The target is a DUF2158 domain-containing protein from Burkholderiaceae: MTATTSQQEQQGDIVPHTTPYQTGDVFRLKSGGRPMTATWVGPVAFAPGIWLICEWFDASGKPQQGMFDAATLEPIVHA

The starting binder is an antibody Fv: VH: QVQLQESGPGLVAPSQSLSITCTVSGFSSPGYIVNWVRQPPGKGLEWLGMIFGEGLTAYNSALKSRLSISKDNSKSQVFLKMNSLHTDDTARYYCARFLLRKKRYWGQGTTLTVSS VL: DIVLTQSPASLSASVGETVTITCRASGNINGYLAWYQQKQGKSPQLLVYSASNLADGVPSRFSGSGSGTQYSLKINSLQPEDFGSYYCQHDNPLPMTFGGGTKLEIK

Co-folded model of the target and the binder:
């Protein structure tokens, strides 16, 4: 009996693919957390990897910002 | 509302050290980004360094050996320290944050005079 | 690090004139350029972000343009409140840097 891992295009689902990171896209930490909008994407001269600056509003409506290694984030296709 | 406010010693003798505090309000996340910029009298803006993520830092390469940026998340404060001051370090020192590409938040700045 | 070269370093013009300030980057910054106005004794204030977008509240007589390594700020029909210093600034790639500034004096 084969376990059909539906191949990578599993369906309809949430994270289908490895797209480039772009500003305007929505992410969350792979460890879980709330949605965040990317406002800056790029390398930095002083750390390896691709980095994102993400922004969101907390429950009281205050603006929040963080800078993240893209490797710690996963995209949200339907935010 | 996001606000930044610098406080520093005002007047310092050459060869001593500077510590300026930036107090940030309106944010609760410890991962926020703060930049330090200075402006000597009558001259242009010079980026000094930044702190980002959980405490990663980057510095202006010409000043790197004399600068240290750190933060205290429990007080929402970011600190700029500079050693071995010269009279050329006389300037107005700003902390600043950029939220979304179209928003720039700057403190009022604090003046440092280095004079013997 | 990217070097931004602003010109002219200073400029004098009459009310009602049109002026243009330029900013050249030492490498491609892909439109990640902002313009600031600074009045004496005050913090810099954002005029333009992403090369051509006006910040909220900025009069439409200001406009930014450019791409790649060449950028401009144009001020049409100068008003007395436009005197001061102007700076370009880029923020991608990091670290950011500033241009050397342009002092605009109005007669």
């Amino acid at each position: 009996m084969t376990a059909t891992t539906s191949q990578q295009e599993q369906q309809g689902d949430i994270v289908p693919h490895t797209t480039p990171y772009q500003t305007g896209d929505v992410f969350r930490l792979k460890s879980g957390g709330r949605p965040m909008t990317a406002t800056w994407v790029g390398p930095v001269a002083f750390a390896p990897g691709i980095w994102l600056i993400c922004e969101w509003f907390d429950a009281s409506g205050k603006p929040q910002q963080g800078m993240f290694d893209a490797a710690t984030l996963e995209p949200i296709v339907h935010a | 509302q996001v606000q930044l406010q610098e406080s520093g010693p005002g007047l310092v003798a050459p060869s001593q050290s500077l510590s300026i505090t930036c107090t940030v309000s309106g944010f609760s996340s410890p991962g926020y980004i703060v930049n330090w910029v200075r402006q000597p009298p009558g001259k242009g803006l010079e980026w000094l360094g930044m702190i980002f993520g959980e405490g990663l830092t980057a510095y202006n390469s010409a000043l790197k050996s004399r600068l240290s940026i750190s933060k205290d998340n429990s007080k929402s404060q970011v600190f700029l320290k500079m050693n071995s001051l010269h009279t050329d370090d006389t300037a107005r020192y700003y902390c600043a944050r950029f939220l979304l590409r179209k928003k720039r938040y700057w403190g009022q700045g604090t003046t440092l005079t280095v004079s013997s | 690090d990217i070097v931004l070269t602003q010109s002219p370093a200073s400029l004098s013009a009459s009310v009602g004139e049109t002026v243009t300030i330029t900013c050249r980057a030492s490498g491609n910054i892909n439109g990640y350029l902002a313009w600031y106005q600074q009045k004496q004794g005050k913090s810099p204030q954002l005029l333009v972000y992403s090369a051509s977008n006006l910040a909220d509240g900025v009069p439409s007589r200001f406009s930014g343009s450019g791409s790649g390594t060449q950028y401009s700020l144009k001020i049409n029909s100068l008003q007395p409140e436009d005197f001061g210093s102007y700076y370009c600034q880029h923020d991608n790639p990091l670290p950011m840097t500033f241009g050397g500034g342009t002092k605009l004096e109005i007669k």

Binder residues are marked HC (heavy chain) or LC (light chain) and numbered sequentially along each; unmarked residues belong to the target. The site spans several strands and a loop. Trp40, Phe46, Ile53 and Met67 offer nonpolar surface to the binder, while Glu55, Gln64 and Gln65 supply hydrogen-bonding partners. All structures and outcomes here are computed predictions, not measurements.

## Candidate 1: HC 98, LC 91

The mutations are HC Phe98→Asn/LC Asp91→Glu. The original residues hydrogen-bond through their backbones, to Gln65 and Trp40 respectively. Introducing the pair lowers predicted affinity, and the starting binder remains the working design. The model finds no reliable placement for the variant. Both backbone groups survive, so the side chains may help position these loops.

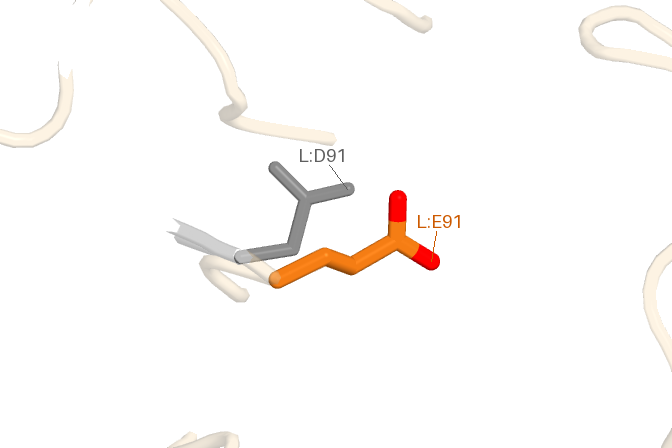
LC Asp91→Glu, with no target residue near enough to draw; close-ups show old side chains in gray, new ones in orange and target residues in blue. Dashes in these pictures mark polar contacts in a single prediction; the text goes by what most predictions agree on, which may be fewer bonds.

## Candidate 2: HC 52, LC 94 and 95

In HC Phe52→Ile/LC Leu94→Asp/LC Pro95→Thr, all the outgoing residues touch Phe46. HC Phe52 also meets Met67, while LC Leu94 lies against Trp40, Val44 and Met67 and bonds to the Ala45 backbone.

According to the model, binding is essentially unaffected, and the working design stays. HC Ile52 keeps its partners, but LC Asp94 gives up Trp40 and Met67, and LC Thr95 makes no lasting contact. The binder shifts, bringing HC Leu56 to Phe46 and LC Pro93 to Trp40 and Ile53, which may offset the losses.

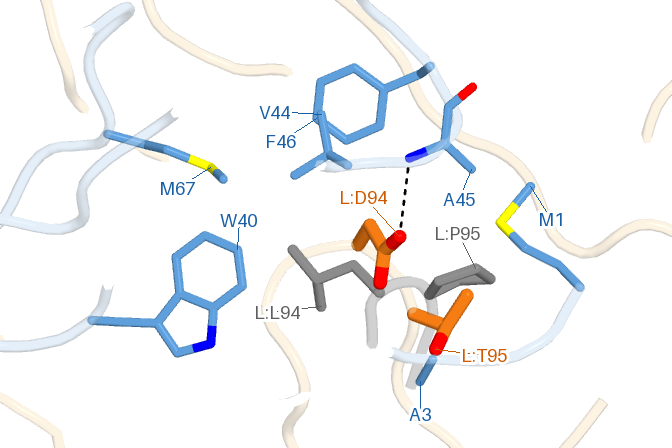
LC Leu94→Asp/LC Pro95→Thr near target Trp40, Val44, Ala45, Phe46 and Met67.

## Candidate 3: HC 98 and 100, LC 94

Next comes HC Phe98→Tyr/HC Leu100→Phe/LC Leu94→Met. HC Phe98 bonds to Gln65, HC Leu100 rests on Glu55 and bonds to it through the backbone, and LC Leu94 sits among Trp40, Val44, Phe46 and Met67.

In this binder, the combination boosts predicted binding and becomes the working design. HC Tyr98 keeps its bond, and HC Phe100 extends to Phe57. LC Met94 loses Phe46 but adds a backbone bond with Pro43. The aromatic contact and the added bond are both plausible contributors.

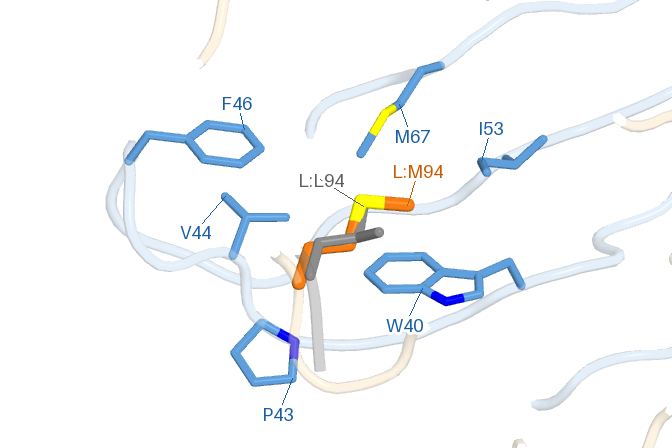
LC Leu94→Met among target Trp40, Pro43, Val44, Phe46, Ile53 and Met67.

## Candidate 4: HC 27, LC 95

HC Phe27→Ile/LC Pro95→Val replaces a ring lying against Pro63 and a proline that grazes Ala45. What this does, in the model, is sharply reduce binding, and it is discarded. No dependable pose emerges. Aromatic faces stack well against proline, a fit that branched isoleucine may not reproduce; removing LC Pro95 could also loosen its loop.

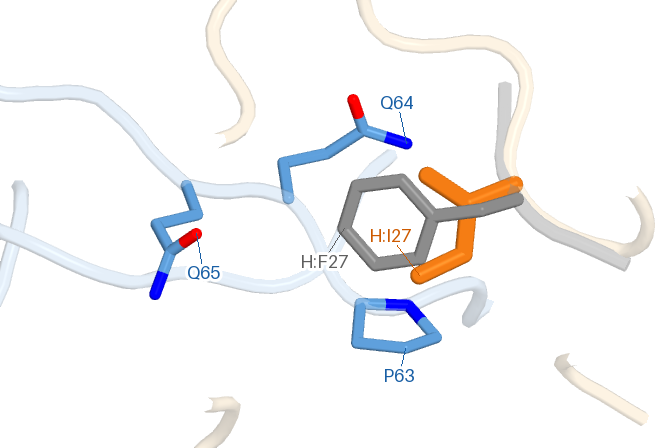
HC Phe27→Ile overlaid on the earlier pose, beside target Pro63, Gln64 and Gln65.

## Candidate 5: HC 52 and 100, LC 92

The mutations are HC Phe52→Ile/HC Phe100→Leu/LC Asn92→Ser. HC Phe52 touches Phe46, Trp51 and Met67, and HC Phe100 touches Glu55 and Phe57. LC Asn92 leans on Trp40 and hydrogen-bonds to the Val41 backbone.

The variant is predicted to bind far less tightly than the working design, which stands. Its position is uncertain. Both heavy-chain replacements have appeared in viable complexes, so suspicion falls on the short serine, or on trimming several contacts at once.

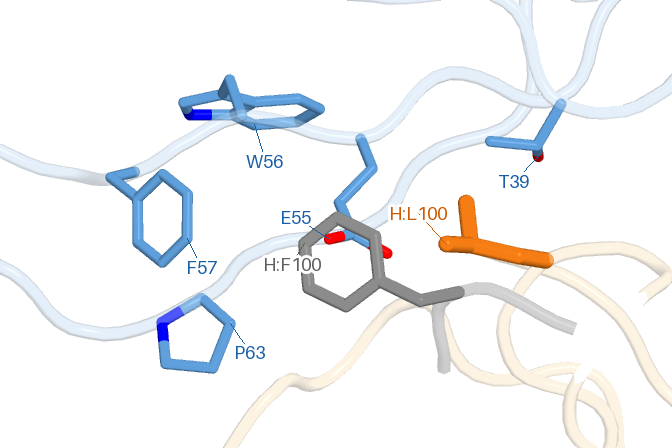
HC Phe100→Leu near target Glu55, Phe57 and Pro63.

## Candidate 6: HC 28 and 98

In HC Ser28→Val/HC Tyr98→Arg, the serine only brushes Lys62 and Gln64, and the tyrosine bonds to Gln65 through its backbone. Introducing these mutations raises predicted affinity, and both are carried forward.

HC Arg98 retains that bond and adds hydrogen bonds to the side chain and backbone of Thr39, while HC Val28 stays peripheral. Arginine's reach and polar tip offer a likely explanation, though its effect is not isolated.

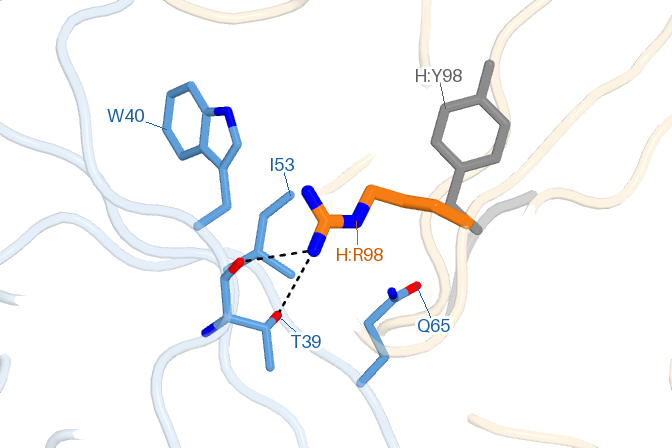
HC Tyr98→Arg with target Thr39, Trp40, Ile53 and Gln65.

## Candidate 7: HC 30, 56 and 98

HC Pro30→Met/HC Leu56→Ile/HC Arg98→Asn alters residues that skim Gln64 and Trp51, respectively, along with the arginine linking Thr39 and Gln65. According to the model, binding falls steeply, so the working design is kept. No convincing complex forms. Asparagine is probably too short to reach Thr39, and losing the proline may relax the first heavy-chain loop.

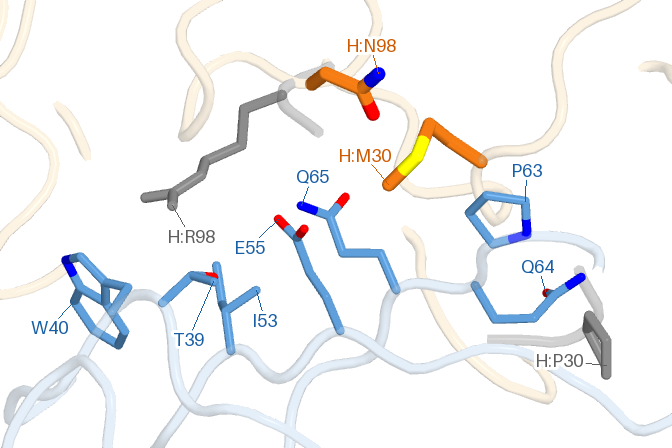
HC Arg98→Asn/HC Pro30→Met near target Thr39, Trp40, Gln64 and Gln65.

## Candidate 8: HC 52, LC 92

HC Phe52→Val/LC Asn92→Met removes a ring touching Phe46 and Met67, and the amide that sits by Trp40 and bonds to Val41. In this binder, the pair greatly reduces predicted binding and is dropped.

HC Val52 reaches only Met67. LC Met92 touches Trp40 and Ile53 but lacks the Val41 bond. The binder moves, and HC Ile33 loses Ile53 and Gln65; contacts gained elsewhere apparently fail to compensate.

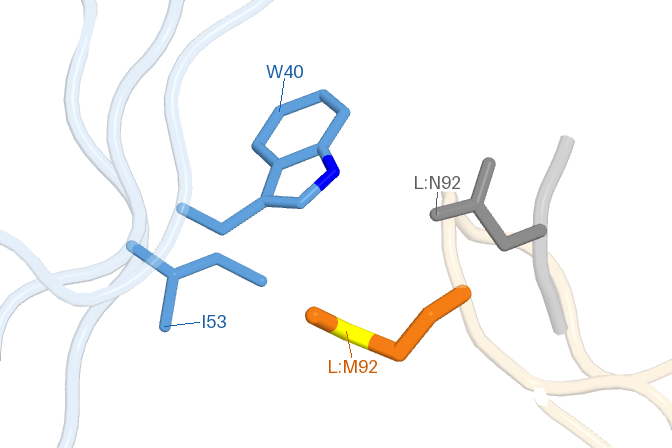
LC Asn92→Met beside target Trp40 and Ile53, with the old binder overlaid on the new pose.

## Candidate 9: HC 28, 31 and 97

HC Val28→Ile/HC Gly31→Leu/HC Arg97→Gly changes residues with only glancing contacts along Gln64, Gln65 and Gly66. What it does to computed binding is weaken it severely, leaving the working design in place. The variant has no well-defined pose, and such slight contacts do not explain the loss. Removing one glycine and introducing another may change the loops' shapes.

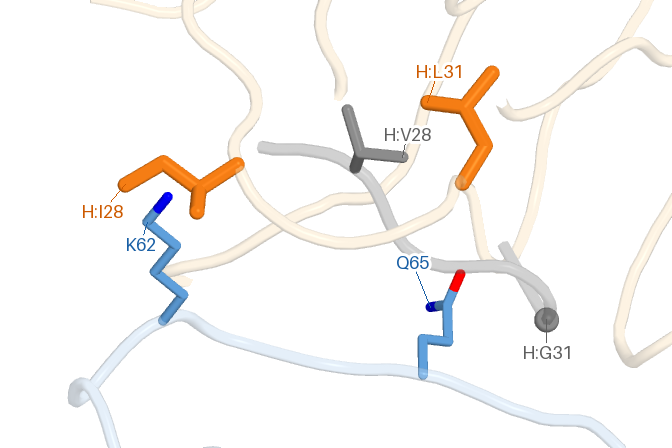
HC Gly31→Leu/HC Val28→Ile overlaid on the earlier pose, near target Lys62 and Gln65.

## Candidate 10: HC 100, LC 92

In HC Phe100→Arg/LC Asn92→Tyr, the phenylalanine covers Glu55, Phe57 and Pro63, and the asparagine engages Trp40 and Val41. The modelled complex is much weaker than that of the working design, and the variant is set aside.

No trustworthy pose is found. Arginine could in principle pair with Glu55, but may suit the neighbouring rings poorly, while tyrosine is unlikely to copy asparagine's bond to Val41.

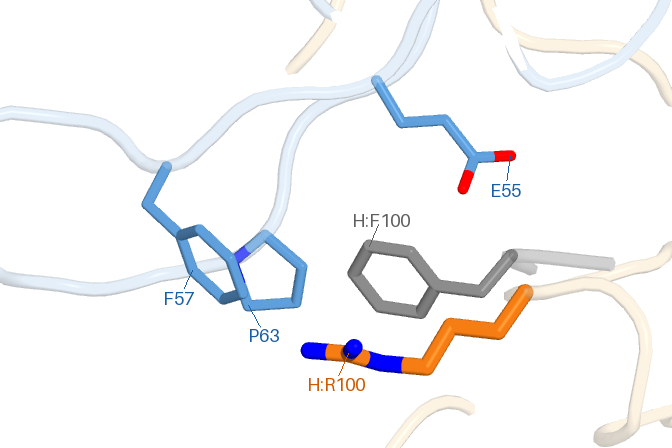
HC Phe100→Arg overlaid on the earlier pose, with target Glu55, Phe57 and Pro63.

## Candidate 11: HC 27 and 101, LC 93

HC Phe27→Leu/HC Arg101→Leu/LC Pro93→Arg replaces residues resting against Pro63, Thr39 and Pro43, respectively. Introducing them cuts predicted affinity drastically, and none is kept. The model cannot place the variant with confidence. Loss of the HC 27 ring recurs here, though exchanging a rigid proline or a long, charged arginine could matter as much.

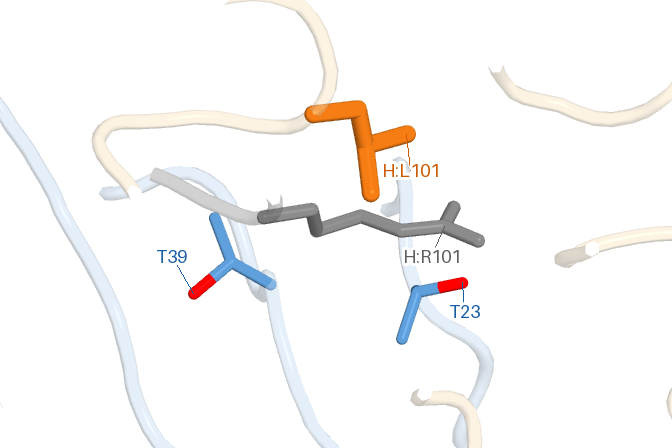
HC Arg101→Leu near target Thr23 and Thr39.

## Candidate 12: HC 29 and 98, LC 92

The mutations are HC Ser29→Ala/HC Arg98→Phe/LC Asn92→Ser. The outgoing side chains all form hydrogen bonds: HC Ser29 to Gln64 and Gln65, HC Arg98 to Thr39, and LC Asn92 to Val41.

According to the model, binding is greatly weakened, and the working design is unchanged. No settled pose results. Alanine and phenylalanine lack polar side-chain groups and serine has less reach, so several anchors probably go together.

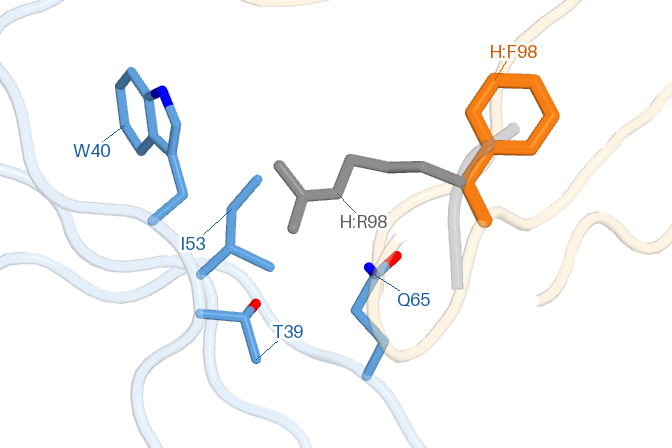
HC Arg98→Phe with target Thr39, Trp40, Ile53 and Gln65.

## Candidate 13: HC 97, 99 and 100

HC Arg97→Ile/HC Leu99→Phe/HC Phe100→Leu reworks the third heavy-chain loop. HC Arg97 grazes Gln65, HC Leu99 touches Pro63, and HC Phe100 covers Glu55, Phe57 and Pro63. In this binder, the set improves predicted binding and is adopted.

HC Phe99 now spans Glu55, Phe57, Pro63 and Gln65, while HC Leu100 keeps just the backbone bond to Glu55 and HC Ile97 remains marginal. HC Val28 gains a backbone bond with Pro63, and HC Arg98 loses its bond to the Thr39 side chain. The ring seems to serve this patch well from position 99, perhaps explaining why HC Phe100→Leu is tolerated here.

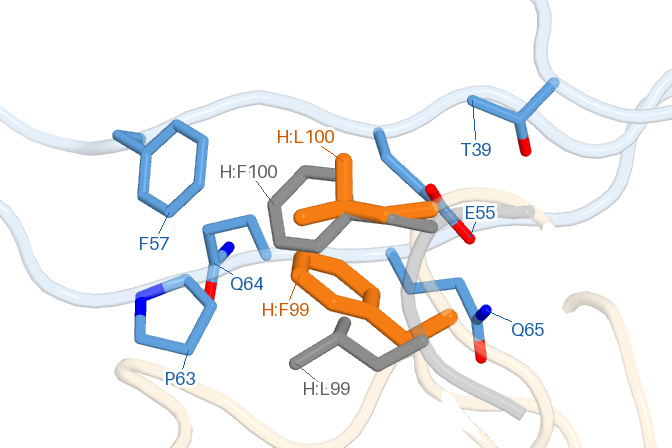
HC Leu99→Phe/HC Phe100→Leu against target Glu55, Phe57, Pro63 and Gln65.

## Candidate 14: HC 27, LC 91

In HC Phe27→Met/LC Asp91→Tyr, the phenylalanine contacts Pro63 and Gln64, and the aspartate's backbone bonds to Trp40. What the pair does is reduce predicted binding by a wide margin, so it is not retained. The binder's placement becomes unreliable. Flexible methionine may be a poor substitute for a flat ring, and bulky tyrosine may disturb the light-chain loop.

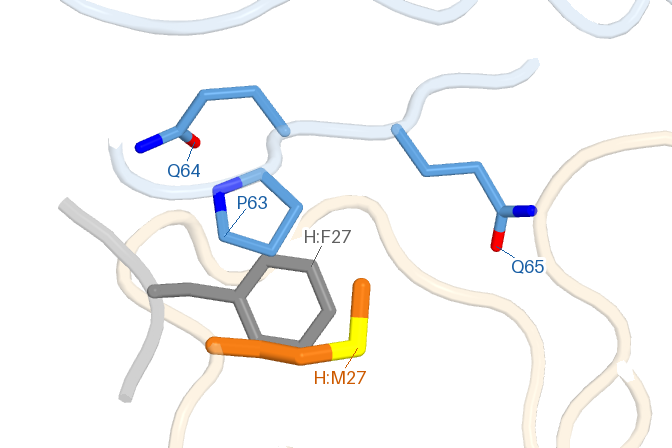
HC Phe27→Met beside target Pro63, Gln64 and Gln65.

## Candidate 15: HC 32 and 52

HC Tyr32→Val/HC Phe52→Trp alters a tyrosine that lies along Gln65, bonded backbone to backbone, and a ring touching Phe46, Trp51 and Met67. The variant is predicted to bind more tightly than the working design and replaces it.

HC Trp52 contacts Phe46 and Met67, which its broader ring may cover better. HC Val32 merely skims Gln65, but HC Phe27 and HC Ser29 gain contacts with that residue, while HC Val28 lets go of Pro63. This resettling of the loop could also contribute.

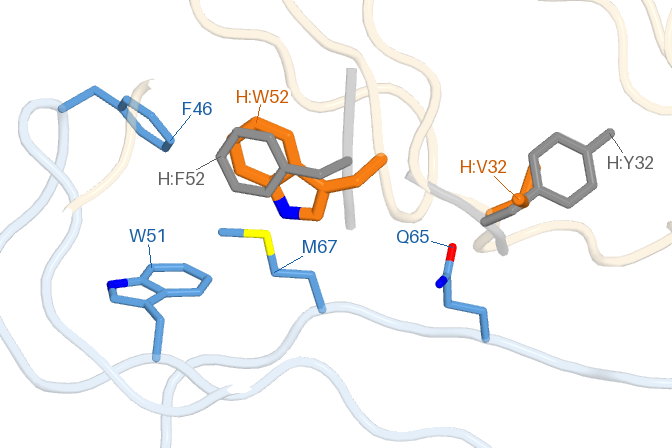
HC Phe52→Trp/HC Tyr32→Val with target Phe46, Trp51, Gln65 and Met67.

## Candidate 16: HC 31, LC 92

HC Gly31→Phe/LC Asn92→Ser replaces the glycine close to Gln65 and Gly66 and the asparagine engaging Trp40 and Val41. Introducing them lowers predicted affinity substantially, and the working design is retained.

HC Phe31 reaches Trp56 and Gln64, but hydrogen bonds from HC Val28 to Gln64 and HC Ser29 to Gln65 disappear, suggesting the ring displaces its own loop. LC Ser92 still touches Trp40 but loses the Val41 bond, although LC Tyr32 gains one.

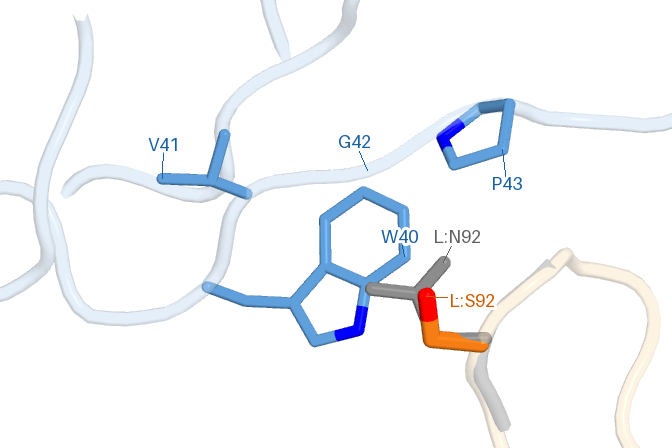
LC Asn92→Ser near target Trp40 and Val41, with the old binder overlaid on the new pose.

## What the target wants

The best design is candidate 15, predicted to bind far better than the starting antibody: VH: QVQLQESGPGLVAPSQSLSITCTVSGFVSPGVIVNWVRQPPGKGLEWLGMIWGEGLTAYNSALKSRLSISKDNSKSQVFLKMNSLHTDDTARYYCAIRFLRKKRYWGQGTTLTVSS VL: DIVLTQSPASLSASVGETVTITCRASGNINGYLAWYQQKQGKSPQLLVYSASNLADGVPSRFSGSGSGTQYSLKINSLQPEDFGSYYCQHDNPMPMTFGGGTKLEIK

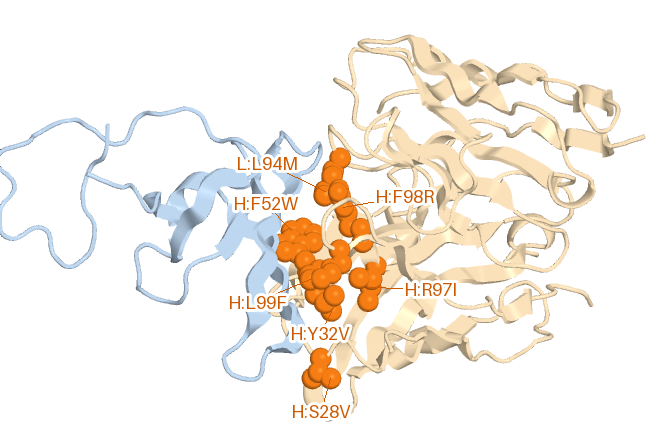
The final complex, with the target pale blue, the binder pale orange and side chains that differ from the start as orange spheres.

The predictions favor aromatic rings at HC 27 against Pro63, at HC 99 over Glu55, Phe57 and Pro63, and at HC 52, preferably tryptophan, against Phe46 and Met67. HC Ile33 and LC Met94 supply nonpolar cover around Ile53 and Met67, with LC Met94 also reaching Trp40, Val44 and Phe46. HC 98 suits a long side chain such as arginine, which finishes against Trp40.

Hydrogen bonds hold this packing in register. HC Ser29 engages Gln64 and Gln65, and LC Asn92 engages Val41. Backbone bonds join HC 33 and 98 to Gln65, HC 100 to Glu55, LC 91 to Trp40, and LC 94 to Pro43 and Ala45.

The predictions disfavor replacing LC Asn92, LC Asp91 or HC Phe27, adding bulk at HC Gly31, and placing asparagine at HC 98. Every candidate with one of these mutations fares worse, but each also carries other changes, so these are recurring patterns and not isolated effects.